The target is the PTS sugar transporter subunit IIA from a Gemmatimonadota bacterium.

Target sequence: MSLHDFFAPESIDLALHAADRQAALAASVRLLRLDARAEETLLRVLNRREQLGSTGMGRGIAIPHCRSLVVPRLRMAYARLAEPLPWDAIDGKPVHHVFLIVAPPLEVSNQYLPTLGQLAGFAKEPGNLEKLELVQTAGEFLELFGPKKS

Starting minibinder sequence: QKEKEKEKEEIEEKKDKLILEMLKLDVLIQDILIYVYNIIKNGGSKEGFVIPFSNIPKNFSDKEIIKYLIKQLIIYLKMQKILKKLYKSQ

Predicted structure:
Amino acid sequence: MSLHDFFAPESIDLALHAADRQAALAASVRLLRLDARAEETLLRVLNRREQLGSTGMGRGIAIPHCRSLVVPRLRMAYARLAEPLPWDAIDGKPVHHVFLIVAPPLEVSNQYLPTLGQLAGFAKEPGNLEKLELVQTAGEFLELFGPKKS
Amino acid sequence: QKEKEKEKEEIEEKKDKLILEMLKLDVLIQDILIYVYNIIKNGGSKEGFVIPFSNIPKNFSDKEIIKYLIKQLIIYLKMQKILKKLYKSQ
Repeated sequence: MSLHDFFAPESIDLALHAADRQAALAASVRLLRLDARAEETLLRVLNRREQLGSTGMGRGIAIPHCRSLVVPRLRMAYARLAEPLPWDAIDGKPVHHVFLIVAPPLEVSNQYLPTLGQLAGFAKEPGNLEKLELVQTAGEFLELFGPKKS
Repeated sequence: QKEKEKEKEEIEEKKDKLILEMLKLDVLIQDILIYVYNIIKNGGSKEGFVIPFSNIPKNFSDKEIIKYLIKQLIIYLKMQKILKKLYKSQ
């Protein structure tokens, strides 16, 4: 299973403008192209999750995540912020990369924890964040998270 | 000088390991919270709900599940404090 399978091309924004964390989170949810009611539901759940402890994992990355019935399968969105934003990240630094992860309930899918693990592994691998910063198209983004070529 | 570089590498590995463990624990805590919420909405019935896969015994009472959840929250908060200290020491 490759992470690129969870991203639709329209769910990738390489220059997202937002005034603050809340606006960036809302804009990231809109990348999933859900109806207004589903967006409102997700934002409520995601905001509550952030209150338990910021999803800013350091190195400029935030991983807002939740389970919700509004998706029938695991979905991801990516936003590279045009300007880094305060996110109360664990390392005290602003966030530049936002990976939104919405999983269906555990009864429907067991892919949530492996996906979070793969993303954390991507972030710690030397050179990967530098490659991510250089991405200029959704296609390039998807290739970075696709199956490795020999 | 080599000793200082080795120490920095060990600290970065500890940070990465703690981040991964905190993510695992975060998922577990959220799944337990969803499970408990769903049972409450269903009048206390566990019928049709999946117990989180993280080794909660199937015969746990509601009180035992809540105690387990509190224990996991305490562990999560301890890890967060350790991780914050590691970033402050740089």

All structures and effects on binding described here were computed, not measured.

The first design, Asp31Asn, was predicted to destabilize the complex relative to the starting binder, the initial reference. Asp31, on the binder's first helix, had formed a salt bridge with target Arg67. The variant could not be placed reliably, but since asparagine is similar in size and neutral, the lost charge was the likely cause.

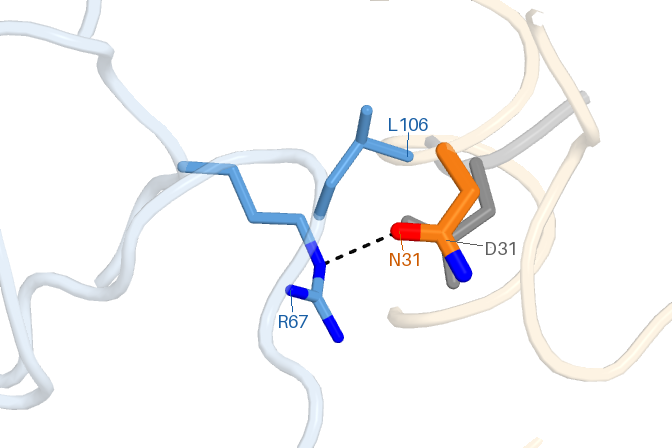
Asp31Asn near target Arg67 and Leu106, with the old side chain gray, the new one orange and target residues blue. Only one of the repeated predictions is pictured each time, with dashes for its possible hydrogen bonds; the text goes by what most predictions agree on, which may be fewer bonds.

Ile19Met/Asp31Phe/Pro52Gln was predicted to destabilize the complex strongly. In the reference, binder Ile19 lay against target Met57, and loop residue Pro52 grazed target Leu106. No dependable binding mode emerged. Phenylalanine could not replace the salt bridge to Arg67, although any of the substitutions may have contributed.

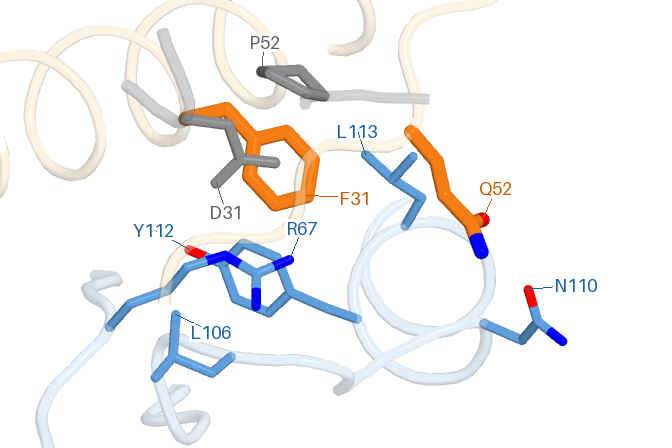
Asp31Phe and Pro52Gln with target Arg67, Leu106 and Tyr112.

For Leu20Pro/Phe49Met/Tyr87Ser, the prediction was a less stable complex, with an uncertain pose. Binder Leu20 and Phe49 had been peripheral, whereas Tyr87, on the second helix, rested on target Ile90 and Asp91. Losing that ring and putting proline inside the first helix were both plausible costs.

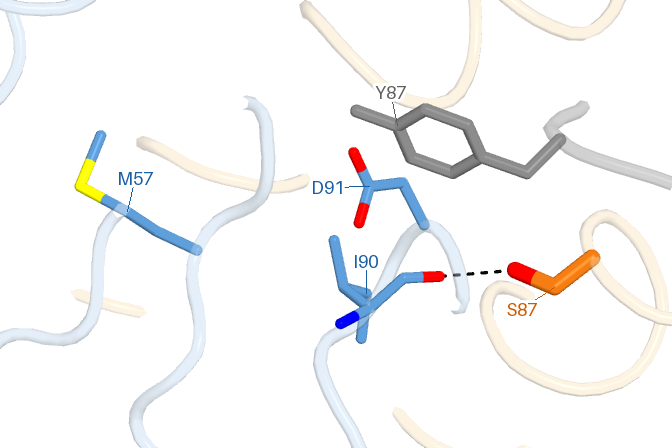
Tyr87Ser with target Met57, Ile90 and Asp91.

Gln30Phe was predicted to destabilize the complex severely. Gln30, on the binder's first helix, had only brushed target Arg49 and Leu52. The variant's placement was unreliable, leaving the cause open, though a bulky nonpolar ring may have suited this partly charged site poorly.

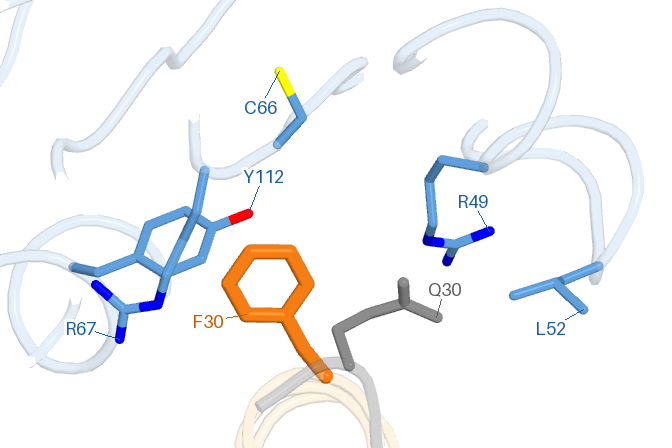
Gln30Phe, laid onto the reference pose, with target Arg49, Leu52, Arg67 and Tyr112.

Gln30Glu was predicted to stabilize the complex greatly and became the reference. Where glutamine had made only glancing contact, glutamate settled against target Cys66, Arg67 and Tyr112, hydrogen bonding to the Arg67 backbone and to Tyr112. A carboxylate is a strong hydrogen-bond acceptor, and the nearby positive charge probably favored it further. Binder Leu23 also gained contact with target Leu116, while Ile19 left target Met57.

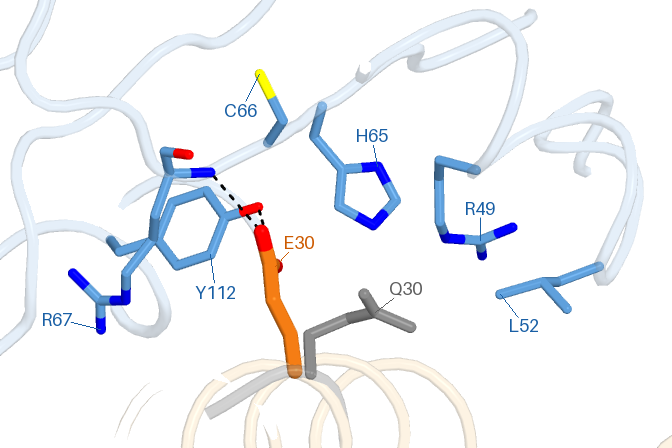
Gln30Glu with target Arg49, Cys66, Arg67 and Tyr112.

Predicted stability fell with Leu83Ile. Leu83, on the binder's second helix, had leaned on target Ile90. Isoleucine made no lasting contact, and neighboring Lys84 also lost Ile90, although binder Ile19 picked up both Met57 and Ile90. Branching closer to the backbone may have fitted this spot less well.

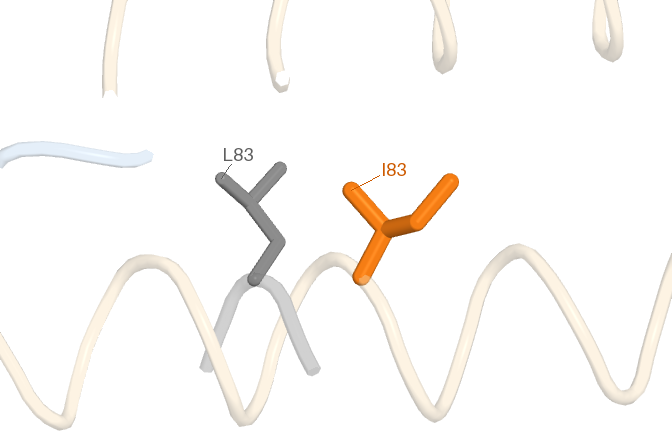
Leu83Ile, with the old binder laid onto the new pose and no target residue close enough to draw.

Lys15Ile/Met22Leu/Asp26Ser, all in the first helix, was predicted to stabilize the complex and was carried forward as the reference. Ser26 gave up aspartate's salt bridge but hydrogen bonded to target Arg49 and His65. Ile15 and Leu22 lightly touched target Arg59 and Ile90, respectively, where their predecessors had no steady contact. Elsewhere, binder Tyr76 met target Leu52, Ile19 regained Met57 and Tyr87 hydrogen bonded to the Met57 backbone, while Val27 lost target Leu113. The smaller serine may have let the helices seat better, but no substitution was tested alone.

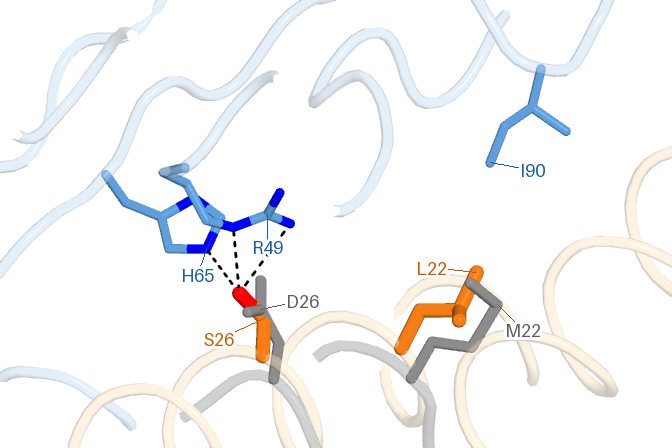
Asp26Ser and Met22Leu with target Arg49, His65 and Ile90.

A large predicted destabilization followed Asp31Trp/Gln80Ser/Lys84Val. The substitutions removed the acid paired with target Arg67 and shortened binder Gln80 and Lys84, which had lain near and against target Ile90. No trustworthy pose was found, but the result was consistent with the earlier losses of Asp31.

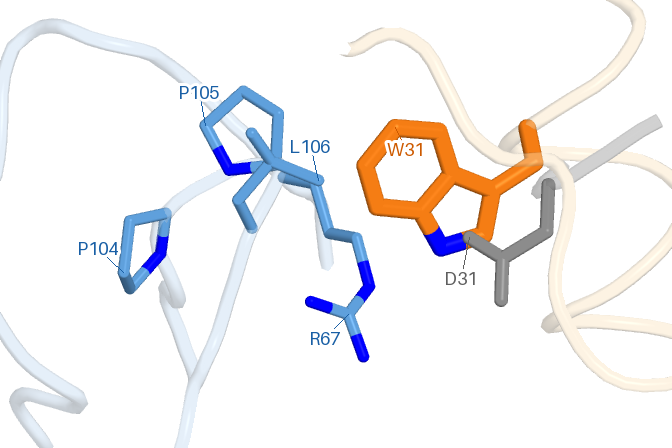
Asp31Trp with target Arg67, Pro104, Pro105 and Leu106.

Leu77Tyr/Gln80Arg/Tyr87Phe left predicted stability essentially unchanged, and the reference was kept. Binder Tyr77 and Arg80 turned marginal contacts into hydrogen bonds with the backbone of target Leu52 and Ser54, respectively. Phe87 stayed against target Gly58, Ile90 and Asp91 but lacked the hydroxyl that had bonded to Met57, and binder Glu30 lost its packing with Tyr112. Gains and losses may have cancelled.

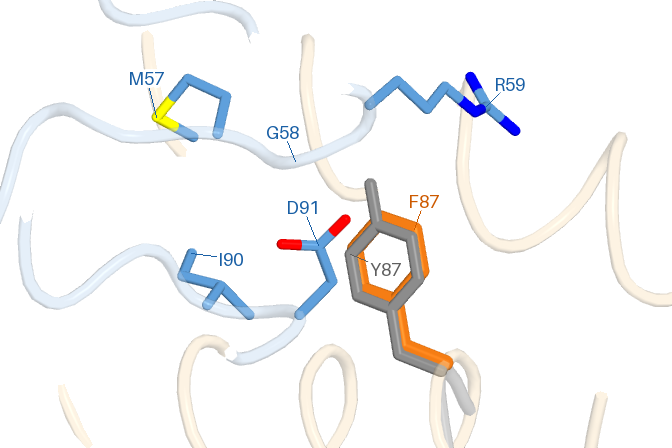
Tyr87Phe with target Met57, Gly58, Ile90 and Asp91.

Glu30Arg was predicted to destabilize the complex sharply and gave no reliable pose. Glutamate had hydrogen bonded to target Tyr112 and the Arg67 backbone. Arginine is a donor rather than an acceptor, and its positive charge would probably be repelled by Arg67.

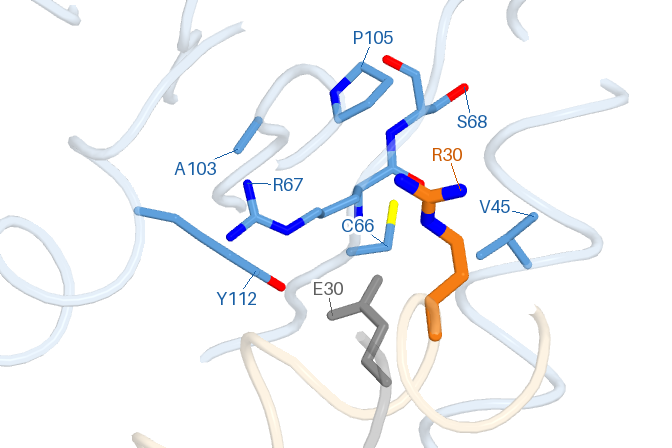
Glu30Arg, laid onto the reference pose, with target Cys66, Arg67 and Tyr112.

With Val50Glu, the complex was predicted to be about as stable as the reference. Val50, in the binder's loop, had nestled against target Leu106 and Glu107 and hydrogen bonded to Glu107 through its backbone. Glutamate merely skimmed Leu106, suggesting that these loop contacts contributed little.

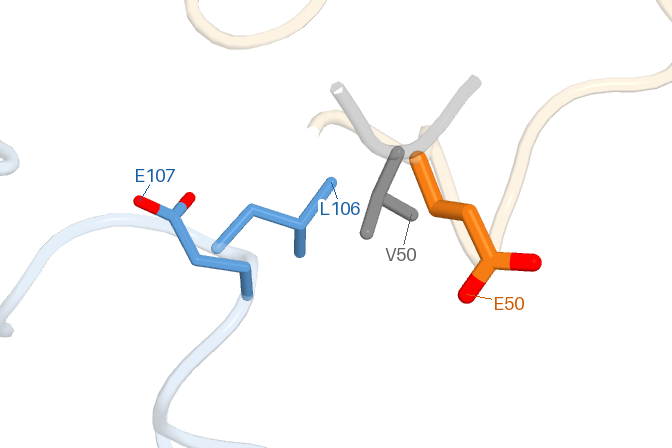
Val50Glu with target Leu106 and Glu107.

The design Ile15Arg/Lys84Arg/Tyr87Met was predicted to destabilize the complex, even though Arg84 added a salt bridge to target Asp88 and hydrogen bonds to the Asp88 and Ala89 backbone. Met87 lost tyrosine's hydrogen bond to Met57 and its contact with Gly58. Arg15 found no steady partner, and the salt bridge from binder Glu12 to target Arg59 disappeared, perhaps because of the added positive charge nearby.

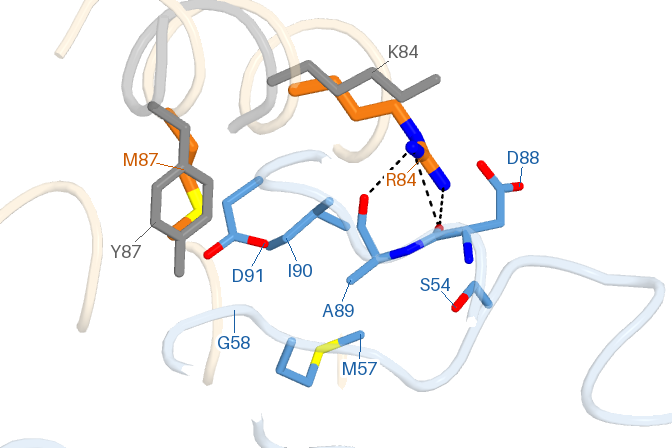
Tyr87Met and Lys84Arg with target Met57, Gly58, Asp88 and Ile90.

Glu12Gly/Asp31Glu/Ile34Lys also lowered the predicted stability. Gly12 could not pair with target Arg59. Glu31 preserved the salt bridge to Arg67, but Lys34 hardly reached that residue, which isoleucine had packed against, and binder Glu30 lost packing with Arg67 and Tyr112. Keeping an acid at position 31 was thus not sufficient in this combination.

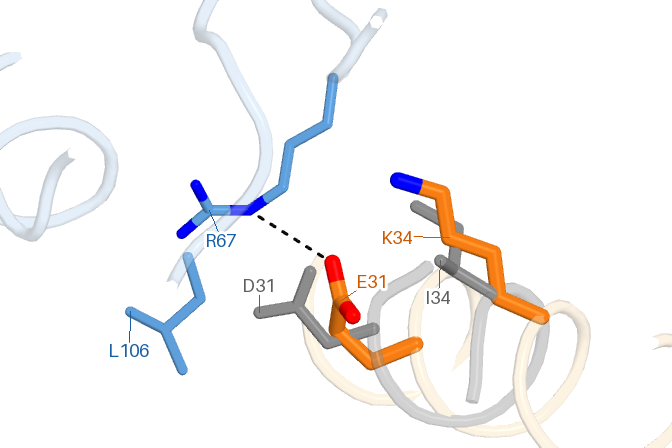
Asp31Glu and Ile34Lys with target Arg67 and Leu106.

Modelling of Glu30Val/Leu83Ile/Tyr87Trp indicated a strongly destabilized complex. Val30 only grazed target Arg49 and Leu52, abandoning glutamate's hydrogen bonds. Ile83 held on to target Ile90 this time, while Trp87 kept Ile90 and Asp91 but lost Met57 and Gly58. Removing Glu30 was a likely cost, though its share could not be separated.

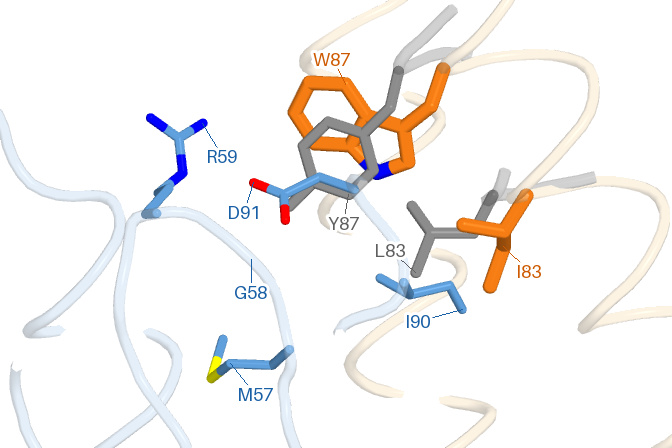
Tyr87Trp and Leu83Ile with target Met57, Gly58, Ile90 and Asp91.

On its own, Tyr87Lys was predicted to destabilize the complex substantially. Lysine still lay along target Ile90 and Asp91, but the contact with Gly58 and the hydrogen bond to the Met57 backbone were gone. A flexible, charged chain apparently could not stand in for the ring against these target loops.

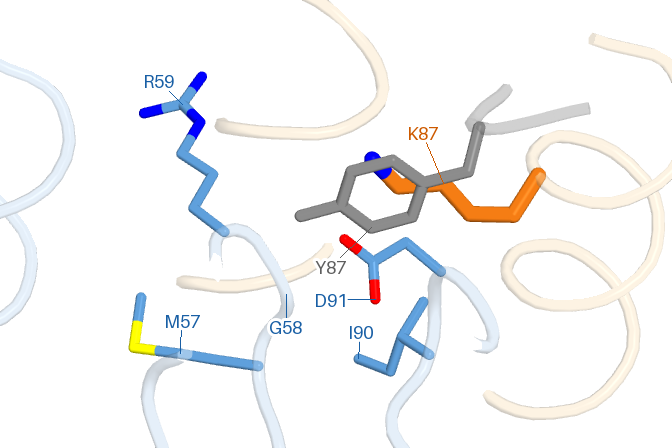
Tyr87Lys with target Met57, Gly58, Ile90 and Asp91.

Leu23Met/Ile34Thr/Phe49Met was expected to give a less stable complex. Met23 packed more firmly than leucine against target Ile63 and Leu116, while Met49 lost a faint contact with target Glu107. Thr34 no longer reached Arg67, and binder Glu30 shifted toward Arg49, losing Cys66 and its hydrogen bond to the Arg67 backbone. The loosening around Arg67 probably outweighed the better hydrophobic contact.

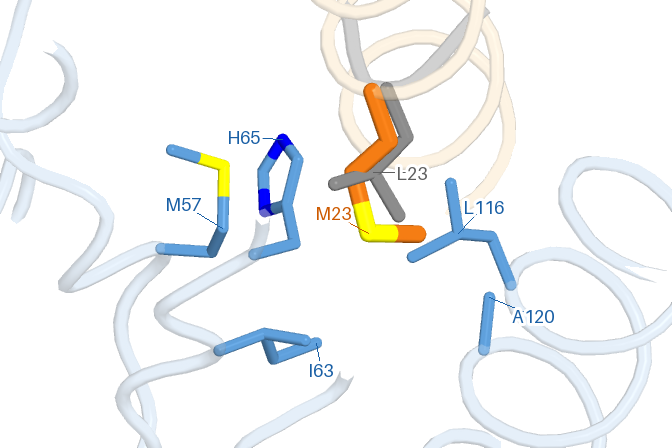
Leu23Met with target Met57, Ile63, His65 and Leu116.

Asp31Asn/Val50Lys/Tyr87Phe brought a steep drop in predicted stability. Asn31 made no steady target contact, and binder Glu30 and Ile34 both lost their packing against Arg67. Lys50 only brushed target Glu107, and Phe87 lost Met57 and Gly58. Asp31Asn had been unfavorable alone, making it a likely contributor.

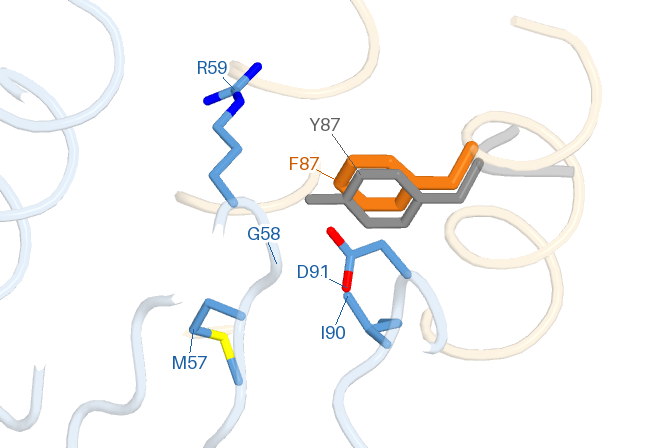
Tyr87Phe with target Met57, Gly58, Ile90 and Asp91.

Ile15Thr/Val50Ala/Leu73Phe was predicted to destabilize the complex markedly. Ala50 retained valine's contacts with target Leu106 and Glu107, and Phe73 sat more closely against target Leu52. Thr15 lost a light touch on target Arg59, the Glu12 salt bridge to Arg59 broke, and binder Glu30 lost packing with Tyr112. These changes did not readily explain so large an effect.

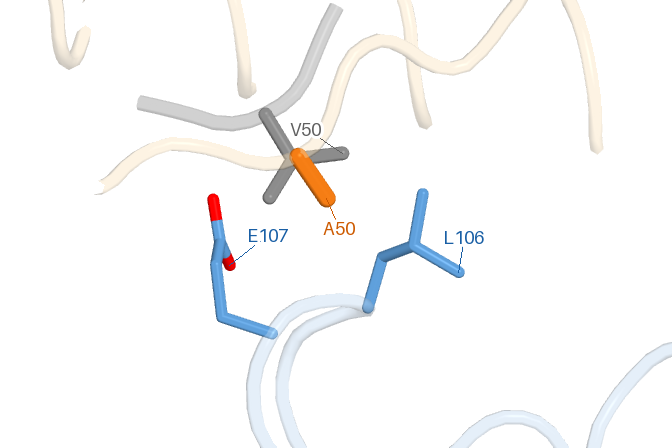
Val50Ala with target Leu106 and Glu107.

The best design overall carried Lys15Ile/Met22Leu/Asp26Ser/Gln30Glu. It was predicted to form a far more stable complex than the starting binder, with a confidently modelled interface.

Final sequence: QKEKEKEKEEIEEKIDKLILELLKLSVLIEDILIYVYNIIKNGGSKEGFVIPFSNIPKNFSDKEIIKYLIKQLIIYLKMQKILKKLYKSQ

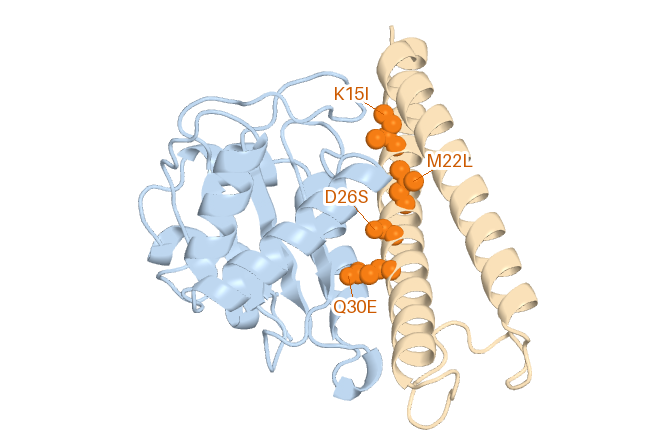
The final complex, with the target pale blue, the binder pale orange and the side chains that differ from the start as orange spheres.

The predictions favored, above all, acidic side chains around target Arg67: binder Glu30 to hydrogen bond with its backbone and with Tyr112, and Asp31 to form the salt bridge. Tyr87 was another anchor, laying a ring against target Gly58, Ile90 and Asp91 and bonding to the Met57 backbone. Phenylalanine there was tolerated in only one combination. Binder Leu83 was preferred to isoleucine beside Ile90.

With less direct evidence, the models supported hydrophobic Ile34 against Arg67, acidic Glu12 and Asp16 facing target Arg59, and a small polar Ser26 at target Arg49 and His65, accompanied by Ile15 and Leu22. Binder loop position 50 accepted glutamate without a predicted cost. The predictions argued against neutralizing Asp31, placing an aromatic or basic residue at position 30, putting lysine at position 87, or adding contacts elsewhere at the expense of those around Arg67 and Tyr87.